Q: The target is a PemK/MazF family toxin of a type II toxin-antitoxin system from Euryarchaeota, and the binder is a nanobody, numbered sequentially.

Target: MPKQGEIWTAPFPYFDDRGKLTFKIRPTLIVSNDEFNDNALDVIICQISRFEYERILKLPSKMRSKIKIITNNDLDPNTSGKLRNISIIKPYKLFSISKDKLNNYKFIGKLKPKAMSEISLVLKEVFQTENISSQDTP

Starting design: QVQLQESGGGLVQAGGSLRLSCAASGYTFSITVMGWYRQAPGKEREFVAAITVDGEAFYADSVKGRFTISRDNAKNTVYLQMNSLKPEDTAVYYCAALRQGARLRVYWGQGTQVTVSS

Predicted starting complex, target first:
Amino acid sequence: MPKQGEIWTAPFPYFDDRGKLTFKIRPTLIVSNDEFNDNALDVIICQISRFEYERILKLPSKMRSKIKIITNNDLDPNTSGKLRNISIIKPYKLFSISKDKLNNYKFIGKLKPKAMSEISLVLKEVFQTENISSQDTP
Amino acid sequence: QVQLQESGGGLVQAGGSLRLSCAASGYTFSITVMGWYRQAPGKEREFVAAITVDGEAFYADSVKGRFTISRDNAKNTVYLQMNSLKPEDTAVYYCAALRQGARLRVYWGQGTQVTVSS
């Protein structure tokens, strides 16, 4: 059963140089929580990409604060695999994939709890809308 | 706050060598990656080389085989050995550091001029 914080290879959508929607197999992070993961047909994954200085520097500074750099030190040491490179997690690049389809792909490892909680905080910030302080109203 | 100090730039003939250094000071405990960018007059700043805290090195295609990046973790210093220099390598070379604390921050040095004469 896929769990939050696990890293799996999976098909992830992107637009190619001609603007066509396509898919590439790449490392992805399961960001949905385990209550959801245990009860849904799908899990929610986010993009992991190779670390490239040029790409980071082209991001606006506000968007740079929304990405996380990870190294193998951020992985649970008891996992069977490792990332080959320093990597970038973009928590806001999300995709939903069925657990049946994900099982055809490779488990890589799992983030340590601290690293996963930092990712969760970014997701909370990105999805936090206007304060629904309609507590005065309902 | 991180301060970066480059050194080692200068004038050299084509085919020659230079070694750049960049020392980091201040809040260095979370520096994850250090590296070098360069900017020639009228051009955009471009990536040259970078090295992680774990020693993994990355190079732009234009410098592979000619440049070598290394680091001394105890001194928080990175070095760029530049061999087989070409006039096209003429630029201001900037040290950059990525610090991963609560948020990712980028720090830049002041730059050091490298001039390759033919």

How does the nanobody sit?

A: Structures and outcomes here all come from computation, with no experiment behind them. The binder's V33 and L98 lie against the target's F51 and Y53. Framework residues Y37 and F47 also meet Y53, and Y37 hydrogen-bonds to its backbone. CDR2 rests on the target's I86, while CDR3 runs along target residues R64 to I69.

Q: What does G101->R + L104->K do in the binder's CDR3?

A: It ranks lower. G101 only grazed the target's K68, while L104 lay against I67 and I69. The new design has no reliable pose, perhaps because it puts positive charge near a lysine and on a hydrophobic patch.

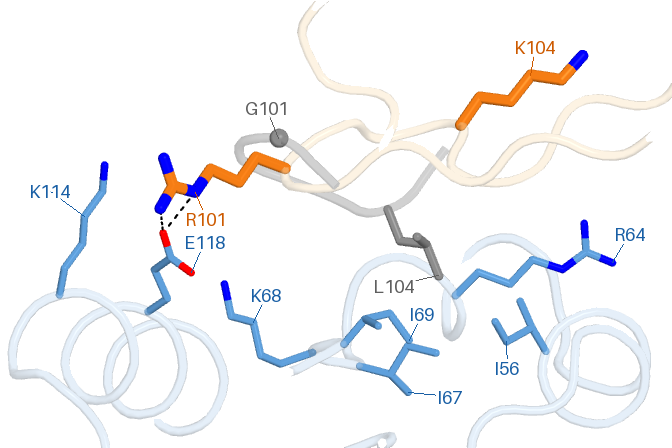
G101->R + L104->K near the target's I67, K68 and I69, with old side chains gray, new ones orange and target residues blue. In every panel, a dashed line is a polar contact in that particular model; the text counts only contacts that most of the models share.

Q: And G35->I + L98->P?

A: Computed binding is about level, so the start remains the working design. In CDR1, I35 reaches the target's F51, where glycine only brushed Y53. P98 trades F51 and Y53 for I69. The binder shifts, gaining the target's T71 and N72 but loosening around L57, which may even out.

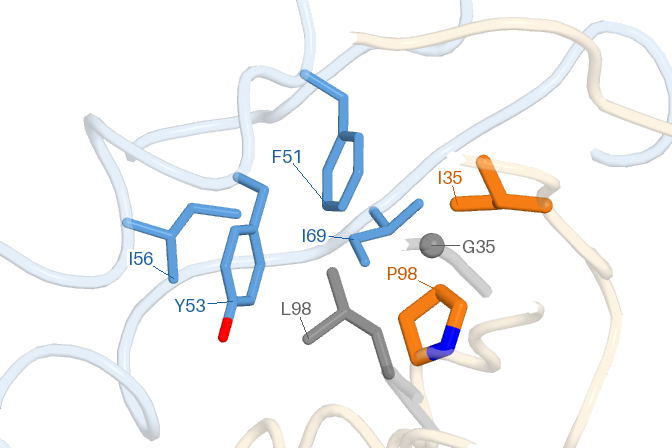
G35->I + L98->P among the target's F51, Y53, I56 and I69.

Q: What about L98->K + L104->G?

A: The predicted effect is negative, and the pose becomes uncertain. Both leucines covered hydrophobic target residues, which a charged lysine and a glycine without a side chain probably cannot do as well.

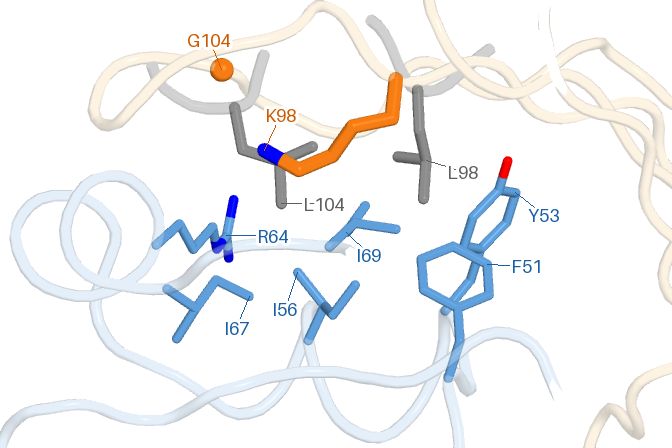
L98->K + L104->G near the target's F51, Y53, I67 and I69.

Q: How does V33->P + L98->F fare?

A: It comes out behind in the prediction, with no dependable placement. Both original residues touched the target's F51 and Y53. Proline might distort CDR1, but the two effects cannot be separated.

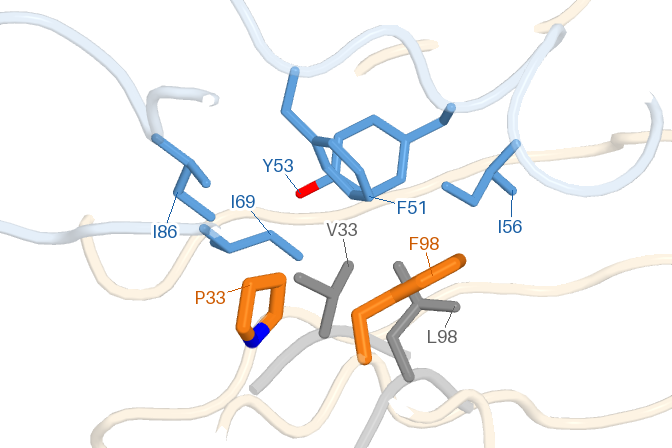
V33->P + L98->F beside the target's F51 and Y53.

Q: And E56->D + L98->K?

A: That is a large predicted loss, without a settled pose. E56 in CDR2 only skimmed the target's R84, N85 and I86, so lysine beside the target's aromatic pair is the likelier culprit.

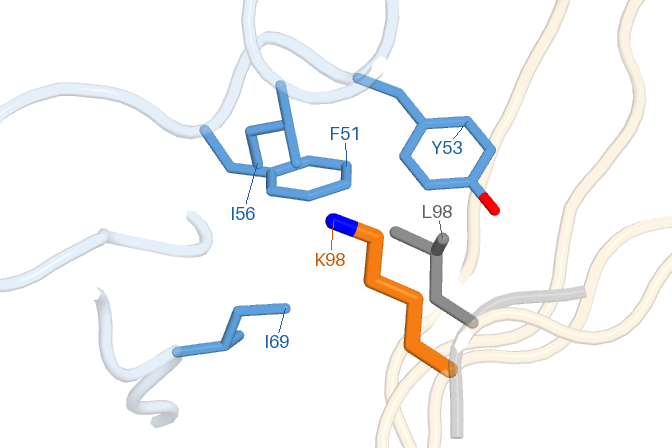
L98->K with the target's F51, Y53, I56 and I69.

Q: What happens with G35->R + L104->V?

A: Computed binding goes down sharply, and no clear pose emerges. Arginine may crowd the target's Y53, which G35 just brushed, and valine has less reach than leucine toward I67 and I69.

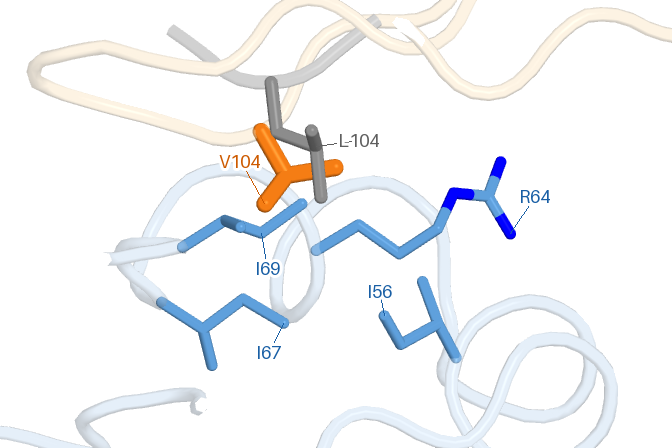
L104->V near the target's I67 and I69.

Q: And F58->M + L98->K?

A: It ranks far lower and cannot be placed reliably. The CDR2 ring that rested on the target's I86 is gone, but K98 has now accompanied three different partners in losing designs, so suspicion falls on its charge.

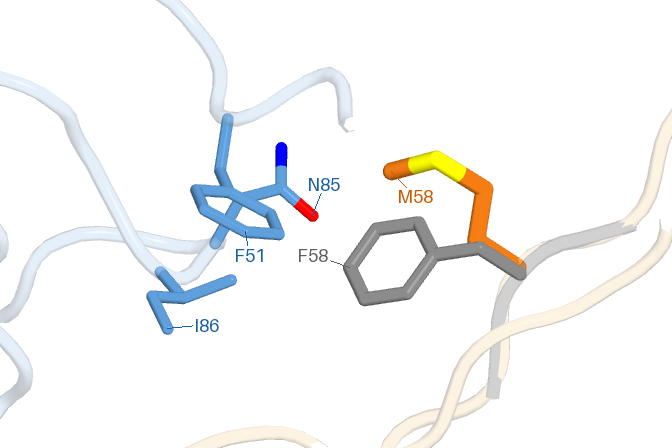
F58->M laid onto the working design's pose, near the target's F51, N85 and I86.

Q: What about V33->L + L98->Y?

A: This is a large predicted gain, and it becomes the working design. Both positions keep the target's F51 and give up Y53, with L33 extending to I86 and Y98 to I56 and I69. Elsewhere, the binder's F47 gains a backbone hydrogen bond to E54, and CDR2 picks up T71 and N73. The larger side chains seem to fill the hydrophobic surface better, though neither can take sole credit.

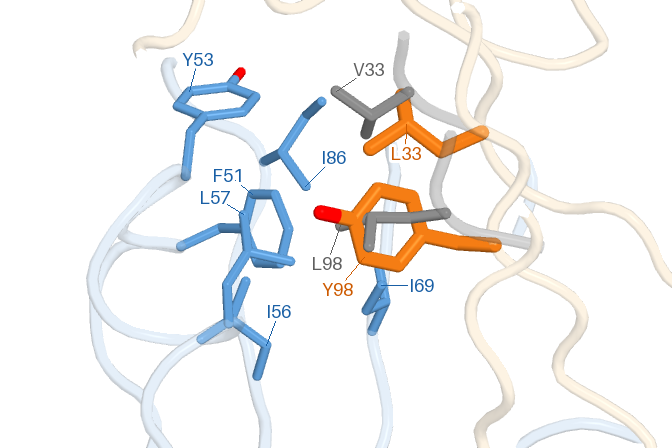
V33->L + L98->Y among the target's F51, I56, I69 and I86.

Q: From there, what does F58->Y + R103->V do?

A: It falls far behind in the prediction. Y58 keeps the target's I86 and adds N85. V103 still touches S65 but cannot make arginine's salt bridge to E125. The binder's Y37 also loses its hydrogen bond, and E44 its salt bridge to K58. These lost polar links plausibly outweigh the added packing.

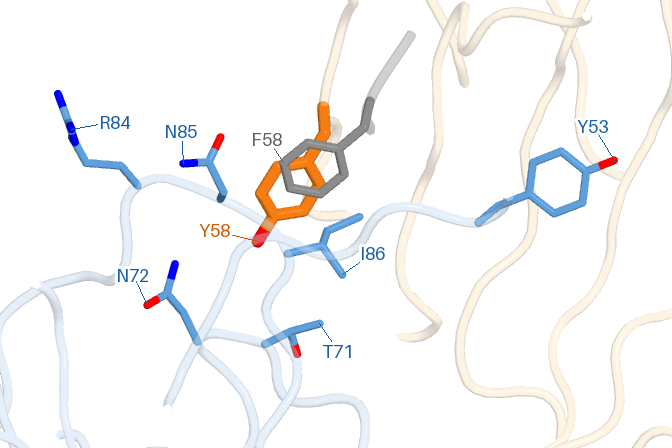
F58->Y near the target's R84, N85 and I86.

Q: And F29->I + G101->Q?

A: The predicted effect is strongly negative, which the contacts hardly explain. Position 29 in CDR1 has no lasting target contact either way, and Q101 keeps glycine's backbone hydrogen bond to K68. Contacts with the target's N73 and I56 slip, possibly through altered loop shapes.

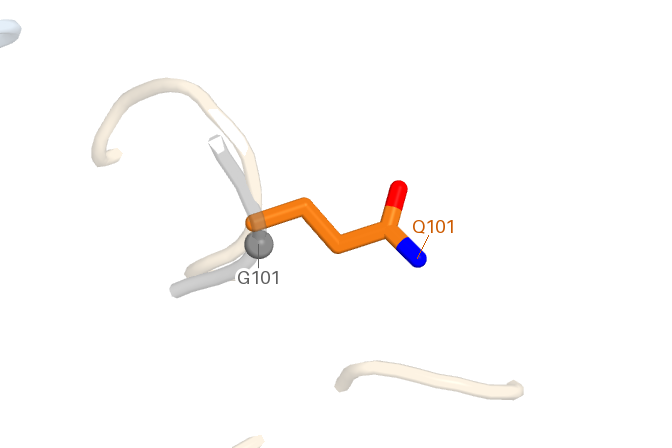
G101->Q, with no target residue close enough to be drawn.

Q: How about F29->Q + T32->Y?

A: Computed binding drops steeply, leaving the pose unresolved. T32 sat against the target's I69, where tyrosine may be too bulky, and F29 may support CDR1 from within.

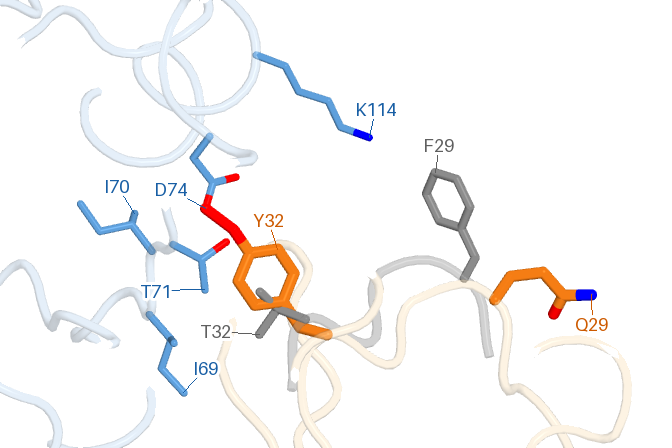
F29->Q + T32->Y near the target's I69, I70 and T71.

Q: What does Y98->F + L104->V do?

A: It ranks far lower, with no trustworthy pose. Y98 spanned the target's F51, I56 and I69, and L104 met R64, I67 and I69. Each mutation has appeared in an earlier losing pair, so this does not establish that the tyrosine hydroxyl matters.

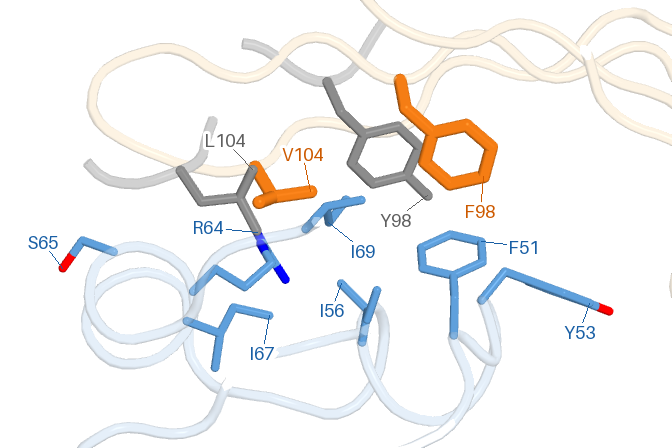
Y98->F + L104->V among the target's F51, I56, R64, I67 and I69.

Q: And D54->R + L104->H?

A: A large predicted loss follows, and the placement is unclear. D54 in CDR2 touched the target's N73, and arginine reverses its charge and adds bulk. Histidine is more polar than leucine and may suit I67 and I69 poorly.

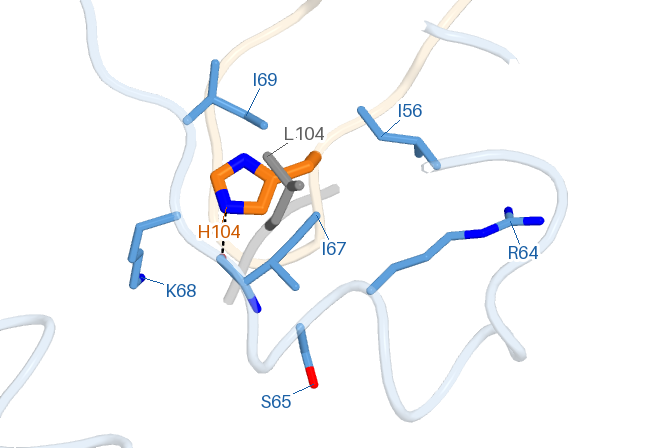
L104->H near the target's R64, I67 and I69.

Q: What about L33->F + F58->L?

A: It comes out far behind in the prediction and finds no firm pose. Both original residues touched the target's I86, and a rigid ring at 33 may not fit between it and F51.

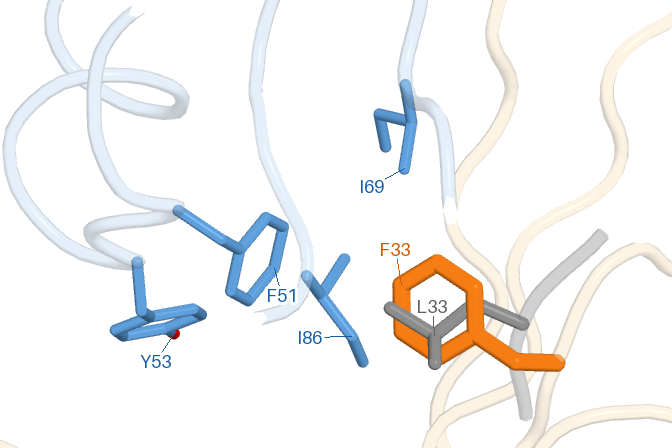
L33->F beside the target's F51 and I86.

Q: And L33->I + F58->L?

A: The predicted effect is strongly negative. I33 keeps the target's I86 but swaps F51 for I69, while L58 leaves I86 and only grazes F51. The binder's Y37 loses its hydrogen bond, and contacts with the target's I56 and N73 disappear. Side-chain shape seems to matter here, beyond hydrophobicity.

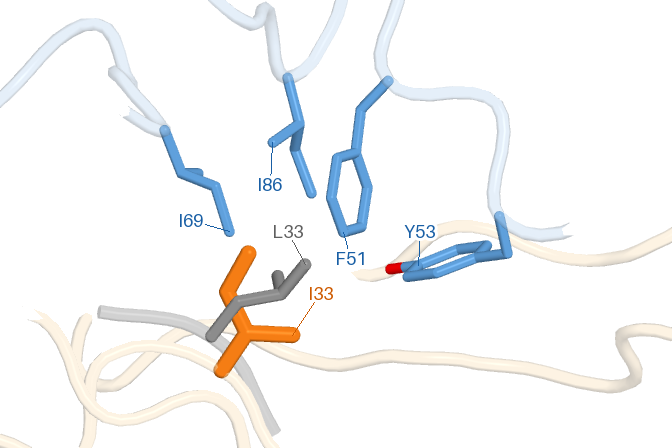
L33->I among the target's F51, I69 and I86.

Q: How does D54->G + F58->V fare?

A: Computed binding goes up, making this the working design. G54 only brushes the target's N73, and V58 lies against Y53 where phenylalanine met I86. The binder's L104 gains S65 but loses R64, L33 releases I86, V53 leaves N73, and E46 approaches the target's like-charged E54. A slimmer CDR2 may let the binder settle differently, but the contacts give no clear explanation.

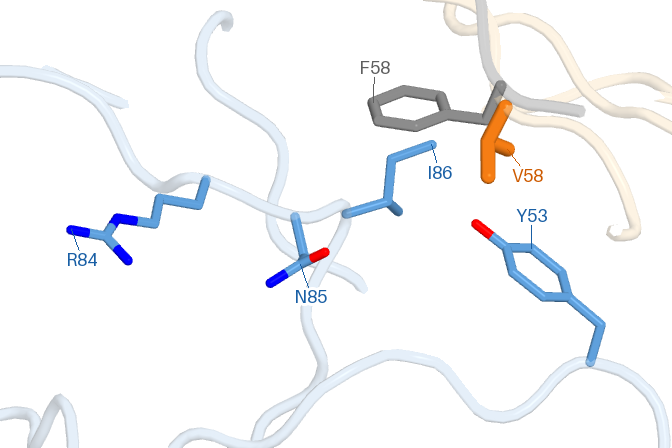
F58->V near the target's Y53 and I86.

Q: And G101->V + V106->A?

A: It ranks far lower. G101 lightly touched the target's E118, and valine adds only a glancing contact with K68. A106 loses a faint contact with R64. Between them, L104 loses its packing and backbone hydrogen bond with S65, suggesting a change in CDR3's shape.

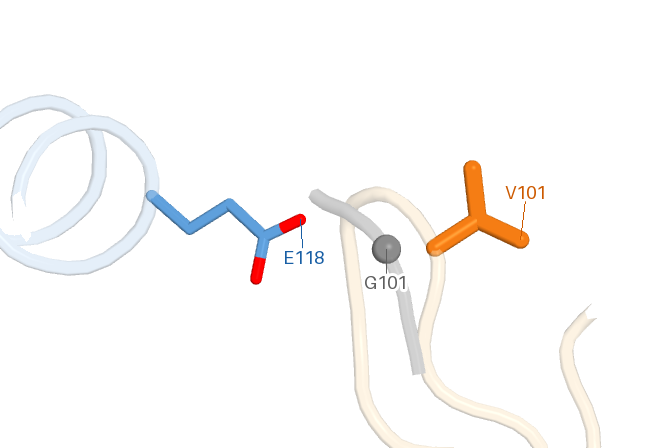
G101->V near the target's E118.

Q: Which design is best overall?

A: The one carrying V33->L + D54->G + F58->V + L98->Y. It ranks far higher than the start, and its predicted interface is moderately confident.

Final design: QVQLQESGGGLVQAGGSLRLSCAASGYTFSITLMGWYRQAPGKEREFVAAITVGGEAVYADSVKGRFTISRDNAKNTVYLQMNSLKPEDTAVYYCAAYRQGARLRVYWGQGTQVTVSS

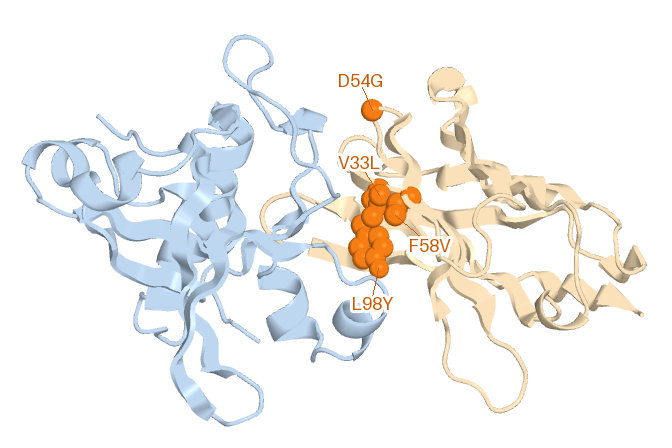
The whole final complex, with the target pale blue, the binder pale orange and the side chains that differ from the start as orange spheres.

Q: What does this target want from a binder?

A: The predictions favor close hydrophobic coverage of the target's F51, Y53, I56, L57 and I69. On the binder, that means leucine at 33, tyrosine at 98 and leucine at 104, supported by the framework's Y37, F47 and W108. CDR2 does best with the small pair G54 and V58, while T52 covers the target's T71 and I86.

Polar links surround that core. The binder's Y37, Q100 and L104 hydrogen-bond to the target's backbone at Y53, I69 and S65, and its E44 and R103 form salt bridges with K58 and E125.

The predictions disfavor lysine at 98, and every design replacing the binder's L104, G101 or F29 ranks lower. Phenylalanine or isoleucine at 33 and methionine, tyrosine or leucine at 58 also appear only in losing designs. Because mutations always come in pairs, each single-position preference remains an inference.